# Side chain by side chain: a minibinder for a chalcone isomerase domain

The target was a chalcone isomerase domain-containing protein.

Target sequence: MNRAGRVPLRRWLWLLVLLSATASADWQASLPEARLLGSGEFSWFGFKVYHARLWGRALPLTDDSPFALELTYRRTIRRDELVQTSLDEIQRLSGSAVSPAQLKDWQAQMQRAFVDVEPGQRITGVFLPGRGVEFFVDQHLQYRVEDEAFARAFFAIWLDPRTRNPQLRAQLLGQ

Starting minibinder: DLFEDTPQDPRGRNLPPSLYREFIQELQDALAAGTLSDADAANVRDLVDFMKEQYAETKARRRQ

Folding the sequences together gives this model.
Amino acid sequence: MNRAGRVPLRRWLWLLVLLSATASADWQASLPEARLLGSGEFSWFGFKVYHARLWGRALPLTDDSPFALELTYRRTIRRDELVQTSLDEIQRLSGSAVSPAQLKDWQAQMQRAFVDVEPGQRITGVFLPGRGVEFFVDQHLQYRVEDEAFARAFFAIWLDPRTRNPQLRAQLLGQ
Amino acid sequence: DLFEDTPQDPRGRNLPPSLYREFIQELQDALAAGTLSDADAANVRDLVDFMKEQYAETKARRRQ
Repeated sequence: MNRAGRVPLRRWLWLLVLLSATASADWQASLPEARLLGSGEFSWFGFKVYHARLWGRALPLTDDSPFALELTYRRTIRRDELVQTSLDEIQRLSGSAVSPAQLKDWQAQMQRAFVDVEPGQRITGVFLPGRGVEFFVDQHLQYRVEDEAFARAFFAIWLDPRTRNPQLRAQLLGQ
Repeated sequence: DLFEDTPQDPRGRNLPPSLYREFIQELQDALAAGTLSDADAANVRDLVDFMKEQYAETKARRRQ
């Protein structure tokens, strides 16, 4: 006599497949409705440094828009140089609005979030309004910075009108 | 690619110092290869001088 209430193994496998699809550690799991909004290359005098992709729901971005900025590097760059270059740009854009104590904390956060990069490696920052930023190295969550002020200051490097890369900003923003 | 028609940023870039050195070396290797026209070689020498200036400026800024 068959046991009542058993789900056939084939139907259970279909349910497991659906559940498994939601268990990814991909940055897209943090932003499941994201679409490519724009992309561009950072080059300097023809020397390519990285390819950038901005992922999100729609343009224009608002203060409440989550997004992902995905950088695919074309050069070898040490973590310490990535951190210091980012910190220099944050300080330039933020000026006296950021204290020395915040800069020290933000430097320490980026030291945990970044790695040495090689050609083809990706660092993706996912902006989460009201929370902060999640950093992914390739497909894997590396570190969460639970500081919204840092997250906004960091992405301003690419997205603020005063960016050193106004052409890249325009390409990322679909302009 | 080295001579792409891209407008120069008059204020330069904030790049990692290692990238300035890498780019300067690639340009100097191109000069040493002897395959550039006189006009291209002059432009590459000017670019090397500009990149050296940017490298020095970046290092000075980080020591402030």

All structures and effects described here are computed predictions, not measurements, and real binding may differ.

## The binder's second helix

Round 1 made Phe23→Tyr in the binder's second helix, a step backward in predicted binding from the starting design, which served as the baseline. Phe23 had rested against the target's Trp44, Phe47 and Arg75. Tyrosine kept only Phe47 of these, while touching the target's Phe45 and hydrogen bonding to its backbone. Satisfying the added hydroxyl may have drawn the ring out of place.

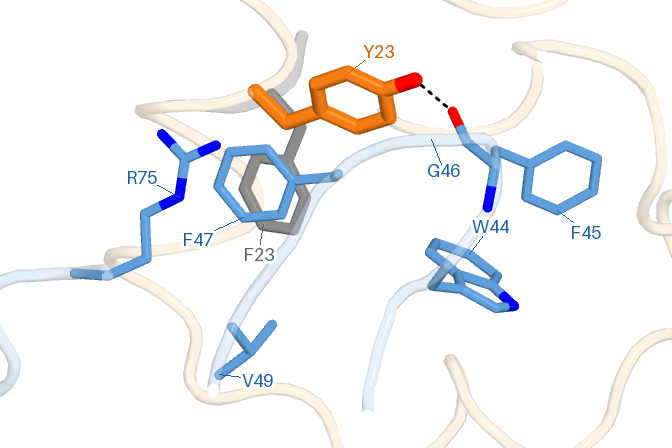
Phe23→Tyr, with the old side chain in gray, the new one in orange, and target residues including Trp44, Phe45, Phe47 and Arg75 in blue. Dashes in these pictures mark polar contacts in a single prediction; only those that persist from model to model count as bonds in the text.

With Leu19→Ser in round 2, the binder was expected to bind far less avidly than the baseline. Leucine had nestled among the target's Val49, Arg75 and Ile77, whereas the serine variant could not be placed reliably on the target. A small, polar side chain probably left this largely hydrophobic patch unfilled.

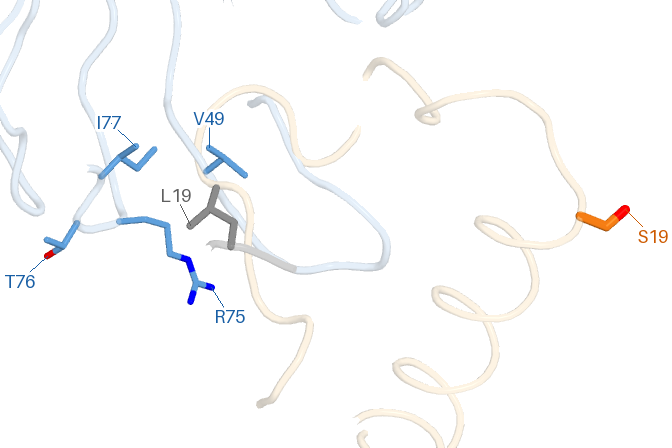
Leu19→Ser, laid onto the baseline's pose beside the target's Val49, Arg75 and Ile77.

Round 3 tried Glu26→Phe, which lost to the baseline on predicted binding. Glutamate had touched the target's Phe47 and formed a salt bridge with its Arg75. The new ring lay along target residues Phe45, Gly46 and Phe47, but the binder shifted and its Asn14 lost hydrogen bonds to the target's Thr85 and Glu89. Extra hydrophobic contact apparently could not replace the charge pair.

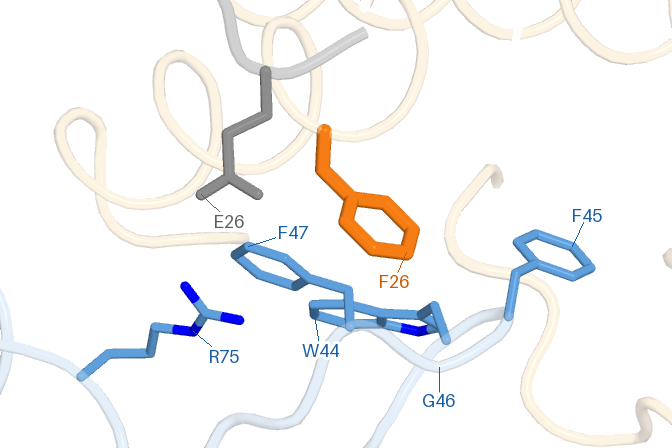
Glu26→Phe with the target's Phe45, Gly46, Phe47 and Arg75.

## Around the target's aromatic cluster

For Leu2→Met in round 4, the computed binding verdict was neutral, and the baseline stayed. Leucine, in the binder's opening loop, had leaned on the target's Phe47, while methionine found no lasting partner. That contact seemed to contribute little.

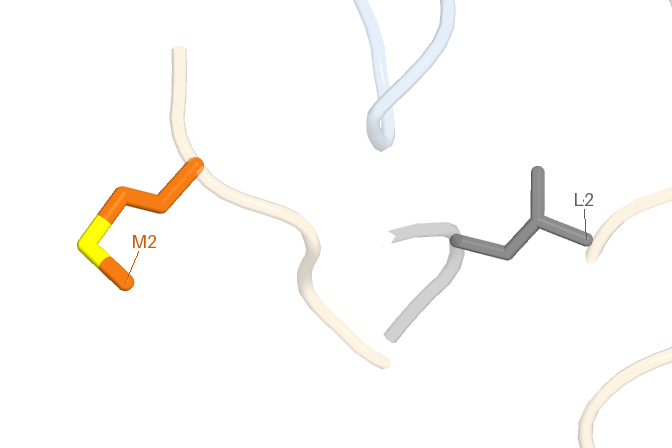
Leu2→Met, with the old binder laid onto the new pose and no target residue near enough to draw.

Round 5 combined Arg13→Met, in a binder loop, with Leu27→Val in the second helix, and modelled binding took a step backward. Methionine preserved arginine's contacts with the target's Phe42 and Trp44, but its side chain could not donate the hydrogen bond to the backbone of target Arg164. Valine still reached the target's Phe47. Elsewhere, binder Met51 lost touch with target Phe45, and binder Gln54 with target Trp44. Neither mutation could be blamed alone.

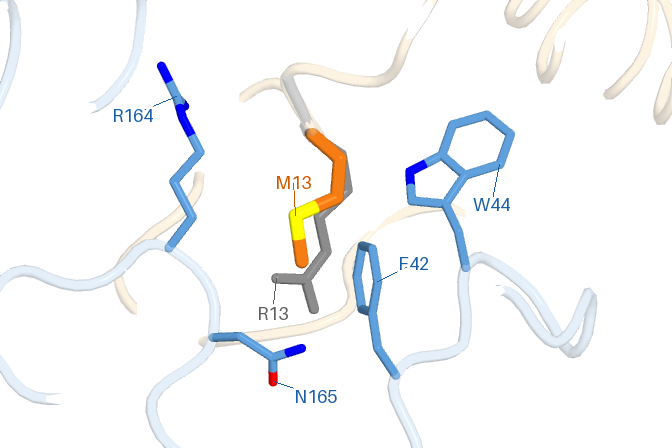
Arg13→Met beside the target's Phe42, Trp44 and Arg164.

The binder with Leu19→Pro, in round 6, was predicted to bind much less avidly than the baseline. As with serine, no dependable bound arrangement emerged. Proline probably could not match leucine's reach toward the target's Val49, Arg75 and Ile77, and its rigid backbone may also have disturbed the helix.

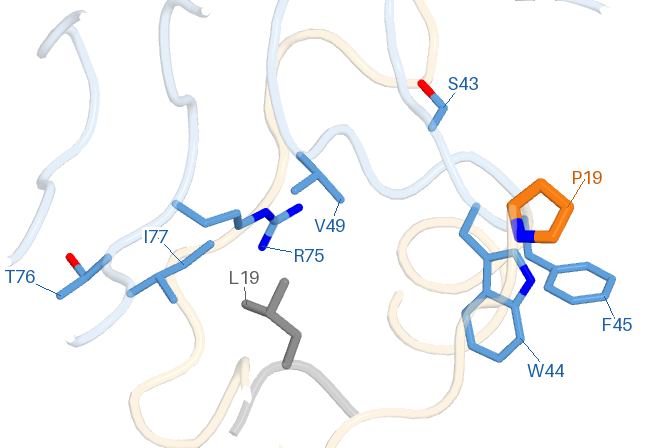
Leu19→Pro, laid onto the baseline's pose near the target's Val49, Arg75 and Ile77.

In round 7, Pro10→Arg in the first helix won against the baseline on predicted binding and was carried forward. Proline had made no consistent contact, but arginine lay against the target's Phe45, an aromatic surface suited to its long chain and flat, charged tip. The binder's Asp9 gained packing and a backbone hydrogen bond with target Trp44, and binder Gln8 reached target Gln167. Removing proline may have freed this whole stretch to settle onto the target.

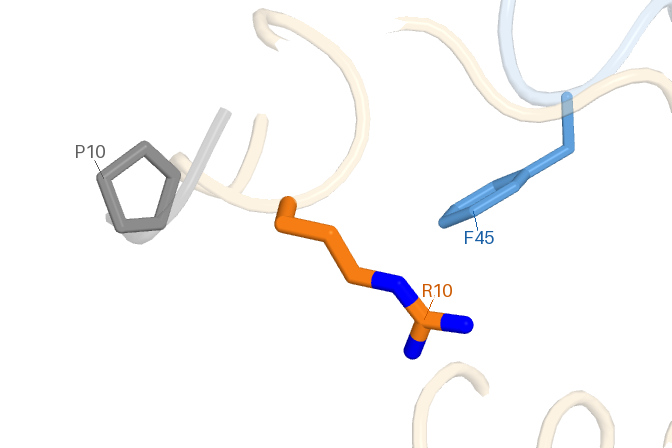
Pro10→Arg next to the target's Phe45.

Round 8 paired Asp9→Tyr with Gly12→Glu, and the predicted binding verdict was unfavorable. Asp9 had packed and hydrogen bonded with the target's Trp44 and Phe45, whereas tyrosine turned to its Arg164 and Pro166. In the adjoining loop, Gly12 had only grazed target Arg164, and glutamate made a backbone hydrogen bond to it. Giving up aspartate's hold on the aromatic cluster was a plausible cost, although neither mutation was tested alone.

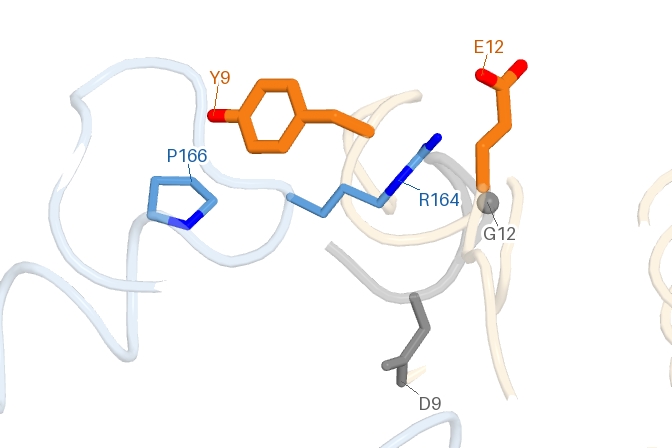
Asp9→Tyr and Gly12→Glu near the target's Arg164 and Pro166, with the old binder laid onto the new pose.

Round 9 brought Pro17→Leu in the second helix and Leu47→Ile in the third, an improvement in predicted binding that became the new baseline. Proline had touched the target's Glu81, and leucine hydrogen bonded to it through the backbone, plausibly using the amide hydrogen that proline lacks. Isoleucine maintained the contact with target Phe45. The binder's Arg13 also moved its hydrogen bond from the target's Arg164 backbone to that of Ser43. The credit belonged to the pair.

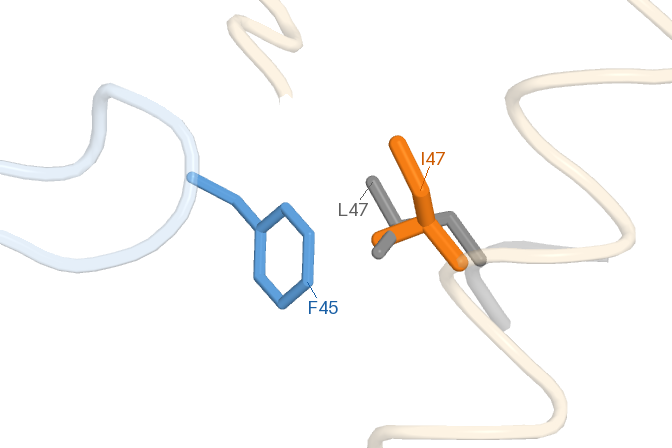
The binder's Leu47→Ile beside the target's Phe45.

With Leu15→Asn and Glu26→Val in round 10, the binder was expected to bind far less avidly than the baseline. Leu15, in a loop, had covered the target's Phe42 and Trp44, and Glu26 had engaged its Phe47 and Arg75. The variant's position on the target was too uncertain to read new contacts. Losing a hydrophobic anchor and a salt bridge together may have been too much.

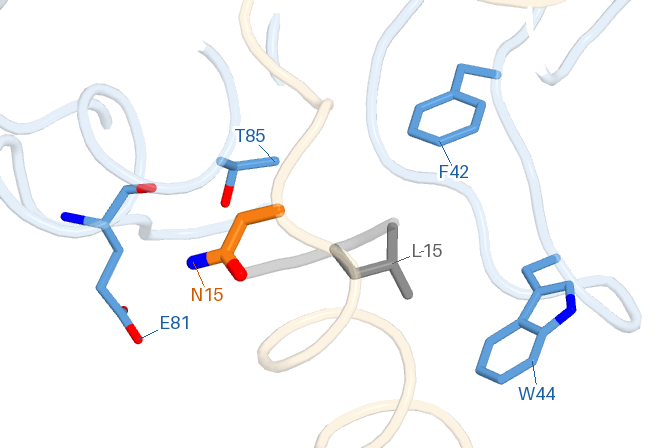
Leu15→Asn, laid onto the baseline's pose by the target's Phe42 and Trp44.

Against the baseline, Met51→Asp in round 11 lost heavily on modelled binding. From the third helix, methionine had reached the target's Trp44, Phe45 and Phe47. Aspartate held on to none of them, the binder shifted, and its Asp9 stopped packing against target Trp44. A short, charged side chain was presumably a poor match for these rings, since burying a carboxylate strips it of water.

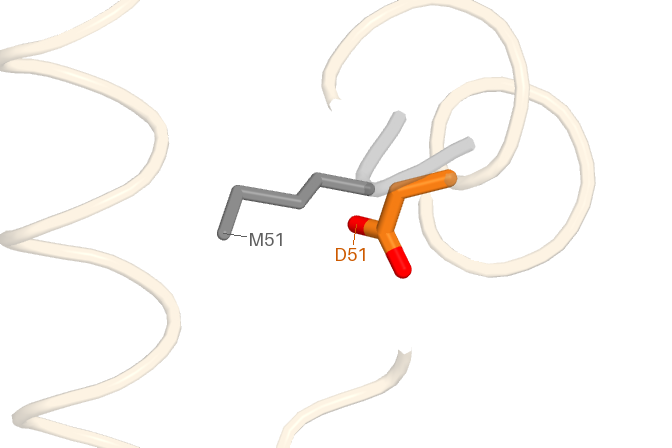
Met51→Asp, with the old binder laid onto the new pose and no target residue within drawing range.

For Glu4→Asp with Arg10→Tyr in round 12, the computed verdict on binding was unfavorable. Glu4, in the opening loop, had merely brushed the target's Phe45 and Gly46, and aspartate had no stable contact. Tyrosine lay against target Phe45 just as arginine had. The contacts did not clearly explain the decline.

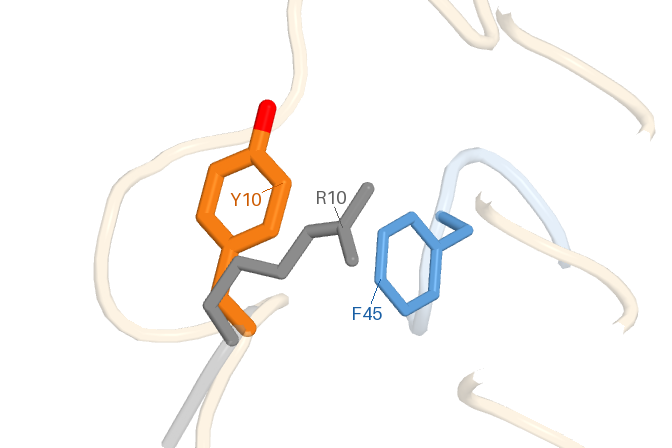
Arg10→Tyr alongside the target's Phe45.

## The binder's loop at position 13 and its helical contacts

Round 13 joined Arg13→Ala with Arg62→Lys, neither a gain nor a loss in predicted binding, so neither was kept. Alanine still touched the target's Trp44 but gave up Phe42 and the hydrogen bond to Ser43. Near the end of the third helix, lysine retained the target's Gln84 and the salt bridge to Asp88 while losing the hydrogen bond to Thr85. Both hydrogen bonds seemed dispensable, and positive charge may have been enough at binder position 62.

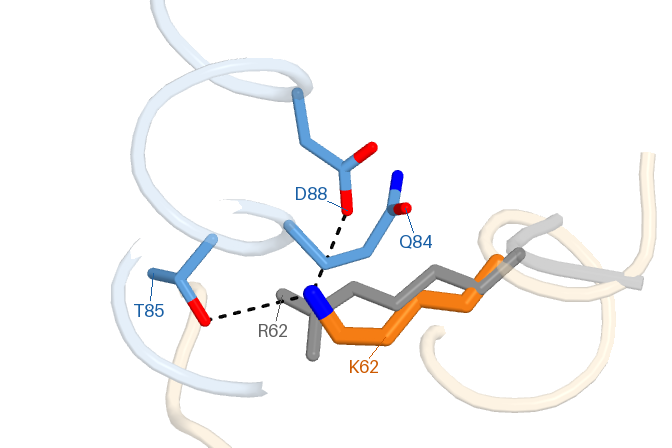
Arg62→Lys facing the target's Gln84, Thr85 and Asp88.

The binder with Arg13→Phe and Phe23→Ile, in round 14, was predicted to bind much less avidly than the baseline. Phe13 touched the target's Phe42, Trp44 and Arg164 without arginine's hydrogen bond. Ile23 kept target Phe47 and gained Trp44, but let go of Val49 and Arg75. The binder's Asp9 also lost its packing and backbone hydrogen bond with target Trp44. Either mutation could have contributed.

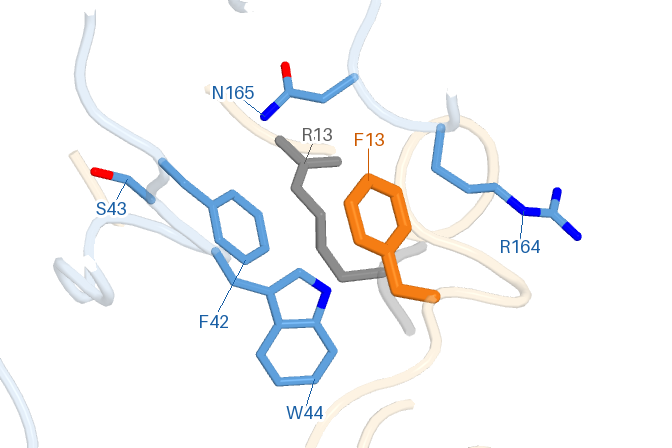
Arg13→Phe among the target's Phe42, Ser43, Trp44 and Arg164.

Round 15 tested Arg13→Tyr alone, and it lost to the baseline on computed binding. Tyrosine kept the target's Phe42 and Trp44, added Arg164 and Asn165, and hydrogen bonded to the Arg164 backbone instead of Ser43. Yet binder Asp9 again came away from target Trp44, and binder Gln8 from target Pro166. Since alanine had been tolerated in round 13, the likelier problem was a bulky ring displacing the first helix.

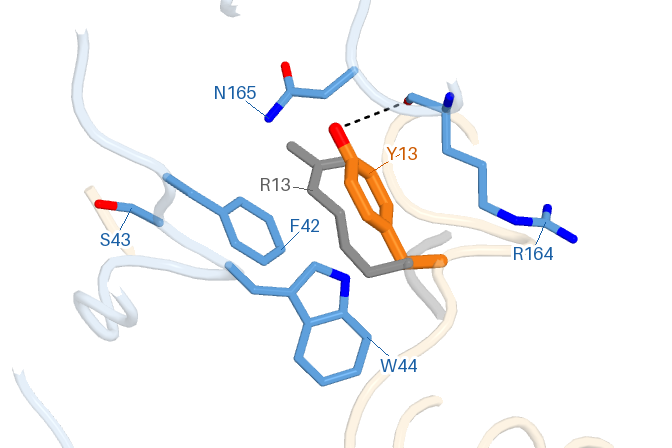
Arg13→Tyr with the target's Phe42, Trp44, Arg164 and Asn165.

## Along the target's Phe45, Phe47 and Arg75

For Leu27→Ala in round 16, the predicted binding verdict was favorable, and the mutation joined the baseline. Leucine had pressed against the target's Phe47, which alanine hardly reached. The binder's Phe3 now settled on that ring and formed a backbone-to-backbone hydrogen bond with target Phe45. Trimming the side chain may have made room for the opening loop. The larger valine of round 5, tested alongside another mutation, had remained against the ring.

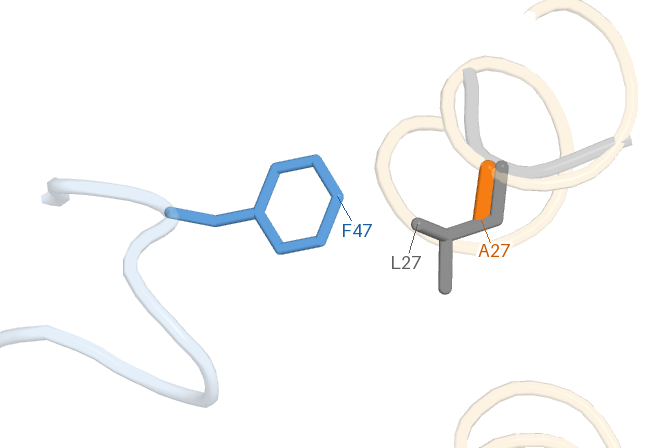
Leu27→Ala beside the target's Phe47.

In terms of modelled binding, Asp5→Val in round 17 was a step backward from the baseline. Both side chains, in the opening loop, touched the target's Phe45, and binder Asn14 even gained a hydrogen bond to the backbone of target Thr85. The contacts left this result unexplained.

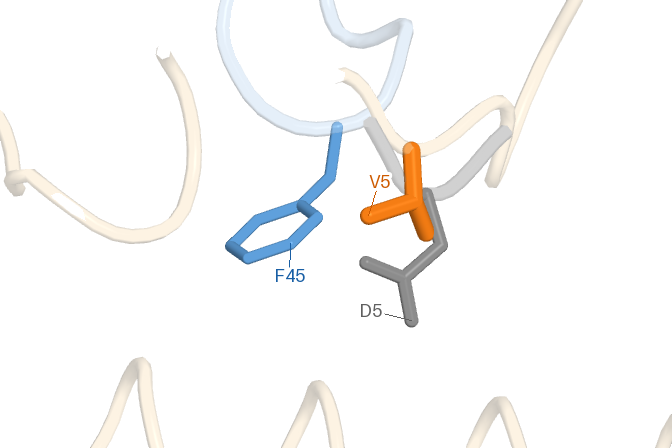
Asp5→Val next to the target's Phe45.

With Glu22→Gln in round 18, the binder was expected to bind about as avidly as the baseline, which stayed in place. This second-helix position exchanged a salt bridge with the target's Arg75 for a hydrogen bond. A neutral partner may have sufficed because the binder's Glu26 still offered that arginine a negative charge.

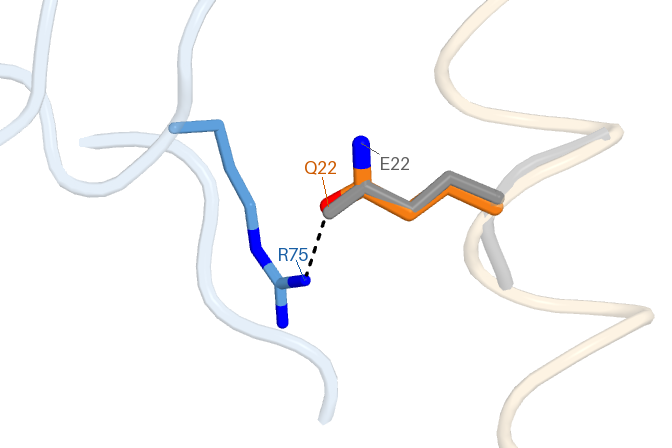
Glu22→Gln facing the target's Arg75.

In round 19, Gln8→Glu with Phe23→Met tied with the baseline on predicted binding and was not adopted. In the first helix, Gln8 had touched the target's Pro166 and hydrogen bonded to its Arg164 backbone. Glutamate spread over target Asn165, Pro166 and Gln167, bonding to the Gln167 backbone. Methionine kept target Phe47 but lost Val49 and Arg75. Both changes may have been harmless, or one may have offset the other.

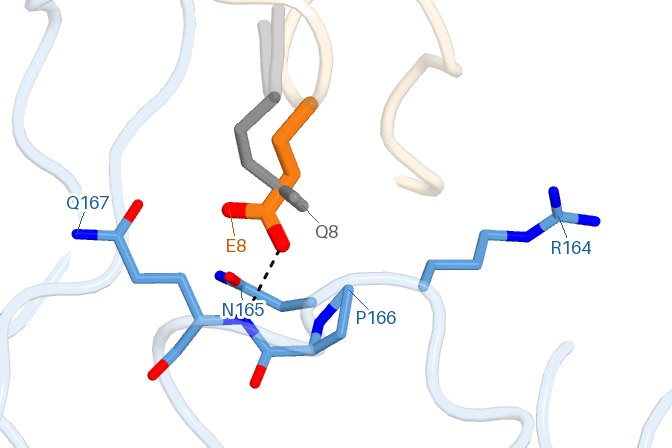
Gln8→Glu along the target's Arg164, Asn165, Pro166 and Gln167.

## The interface as a whole

The best design was the baseline set in round 16. It carried Pro10→Arg, Pro17→Leu, Leu27→Ala and Leu47→Ile, and its predicted binding was far better than that of the starting design.

Final sequence: DLFEDTPQDRRGRNLPLSLYREFIQEAQDALAAGTLSDADAANVRDIVDFMKEQYAETKARRRQ

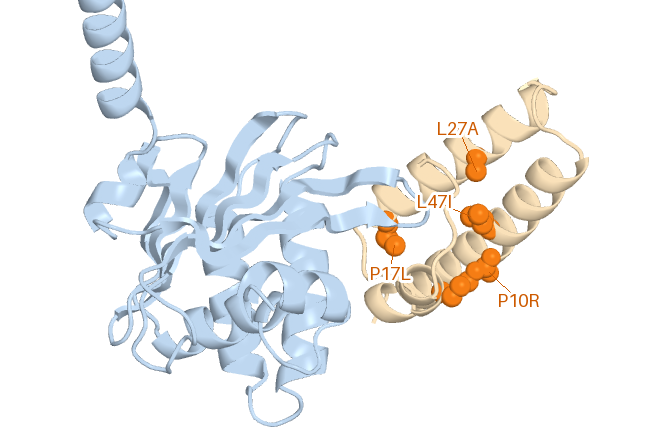
The final complex, with the target in pale blue, the binder in pale orange and the side chains that differ from the start as orange spheres.

The predictions favored hydrophobic cover for the target's Phe42, Trp44, Phe45 and Phe47, supplied by binder residues including Leu15, Phe23, Ile47 and Met51, with binder Leu19 filling the patch at target Val49 and Ile77. The clearest cases for sizeable nonpolar side chains were binder positions 19 and 51. Phenylalanine suited position 23, although methionine was tolerated in one pairing.

Around that core, they favored complementary charges: glutamate at binder position 26 for the target's Arg75, glutamate or neutral glutamine at 22, and arginine or lysine at 62 for the target's Asp88. They also favored letting the binder's opening loop and first helix lie against the aromatic cluster, with arginine at 10 and a small alanine at 27.

The binder substitutions to avoid, on these predictions, were serine or proline at 19, aspartate at 51, tyrosine at 23, phenylalanine at 26, valine at 5 and aromatic rings at 13. A side chain that touched more of the target could still lower predicted binding, apparently when it cost its neighbors their own contacts.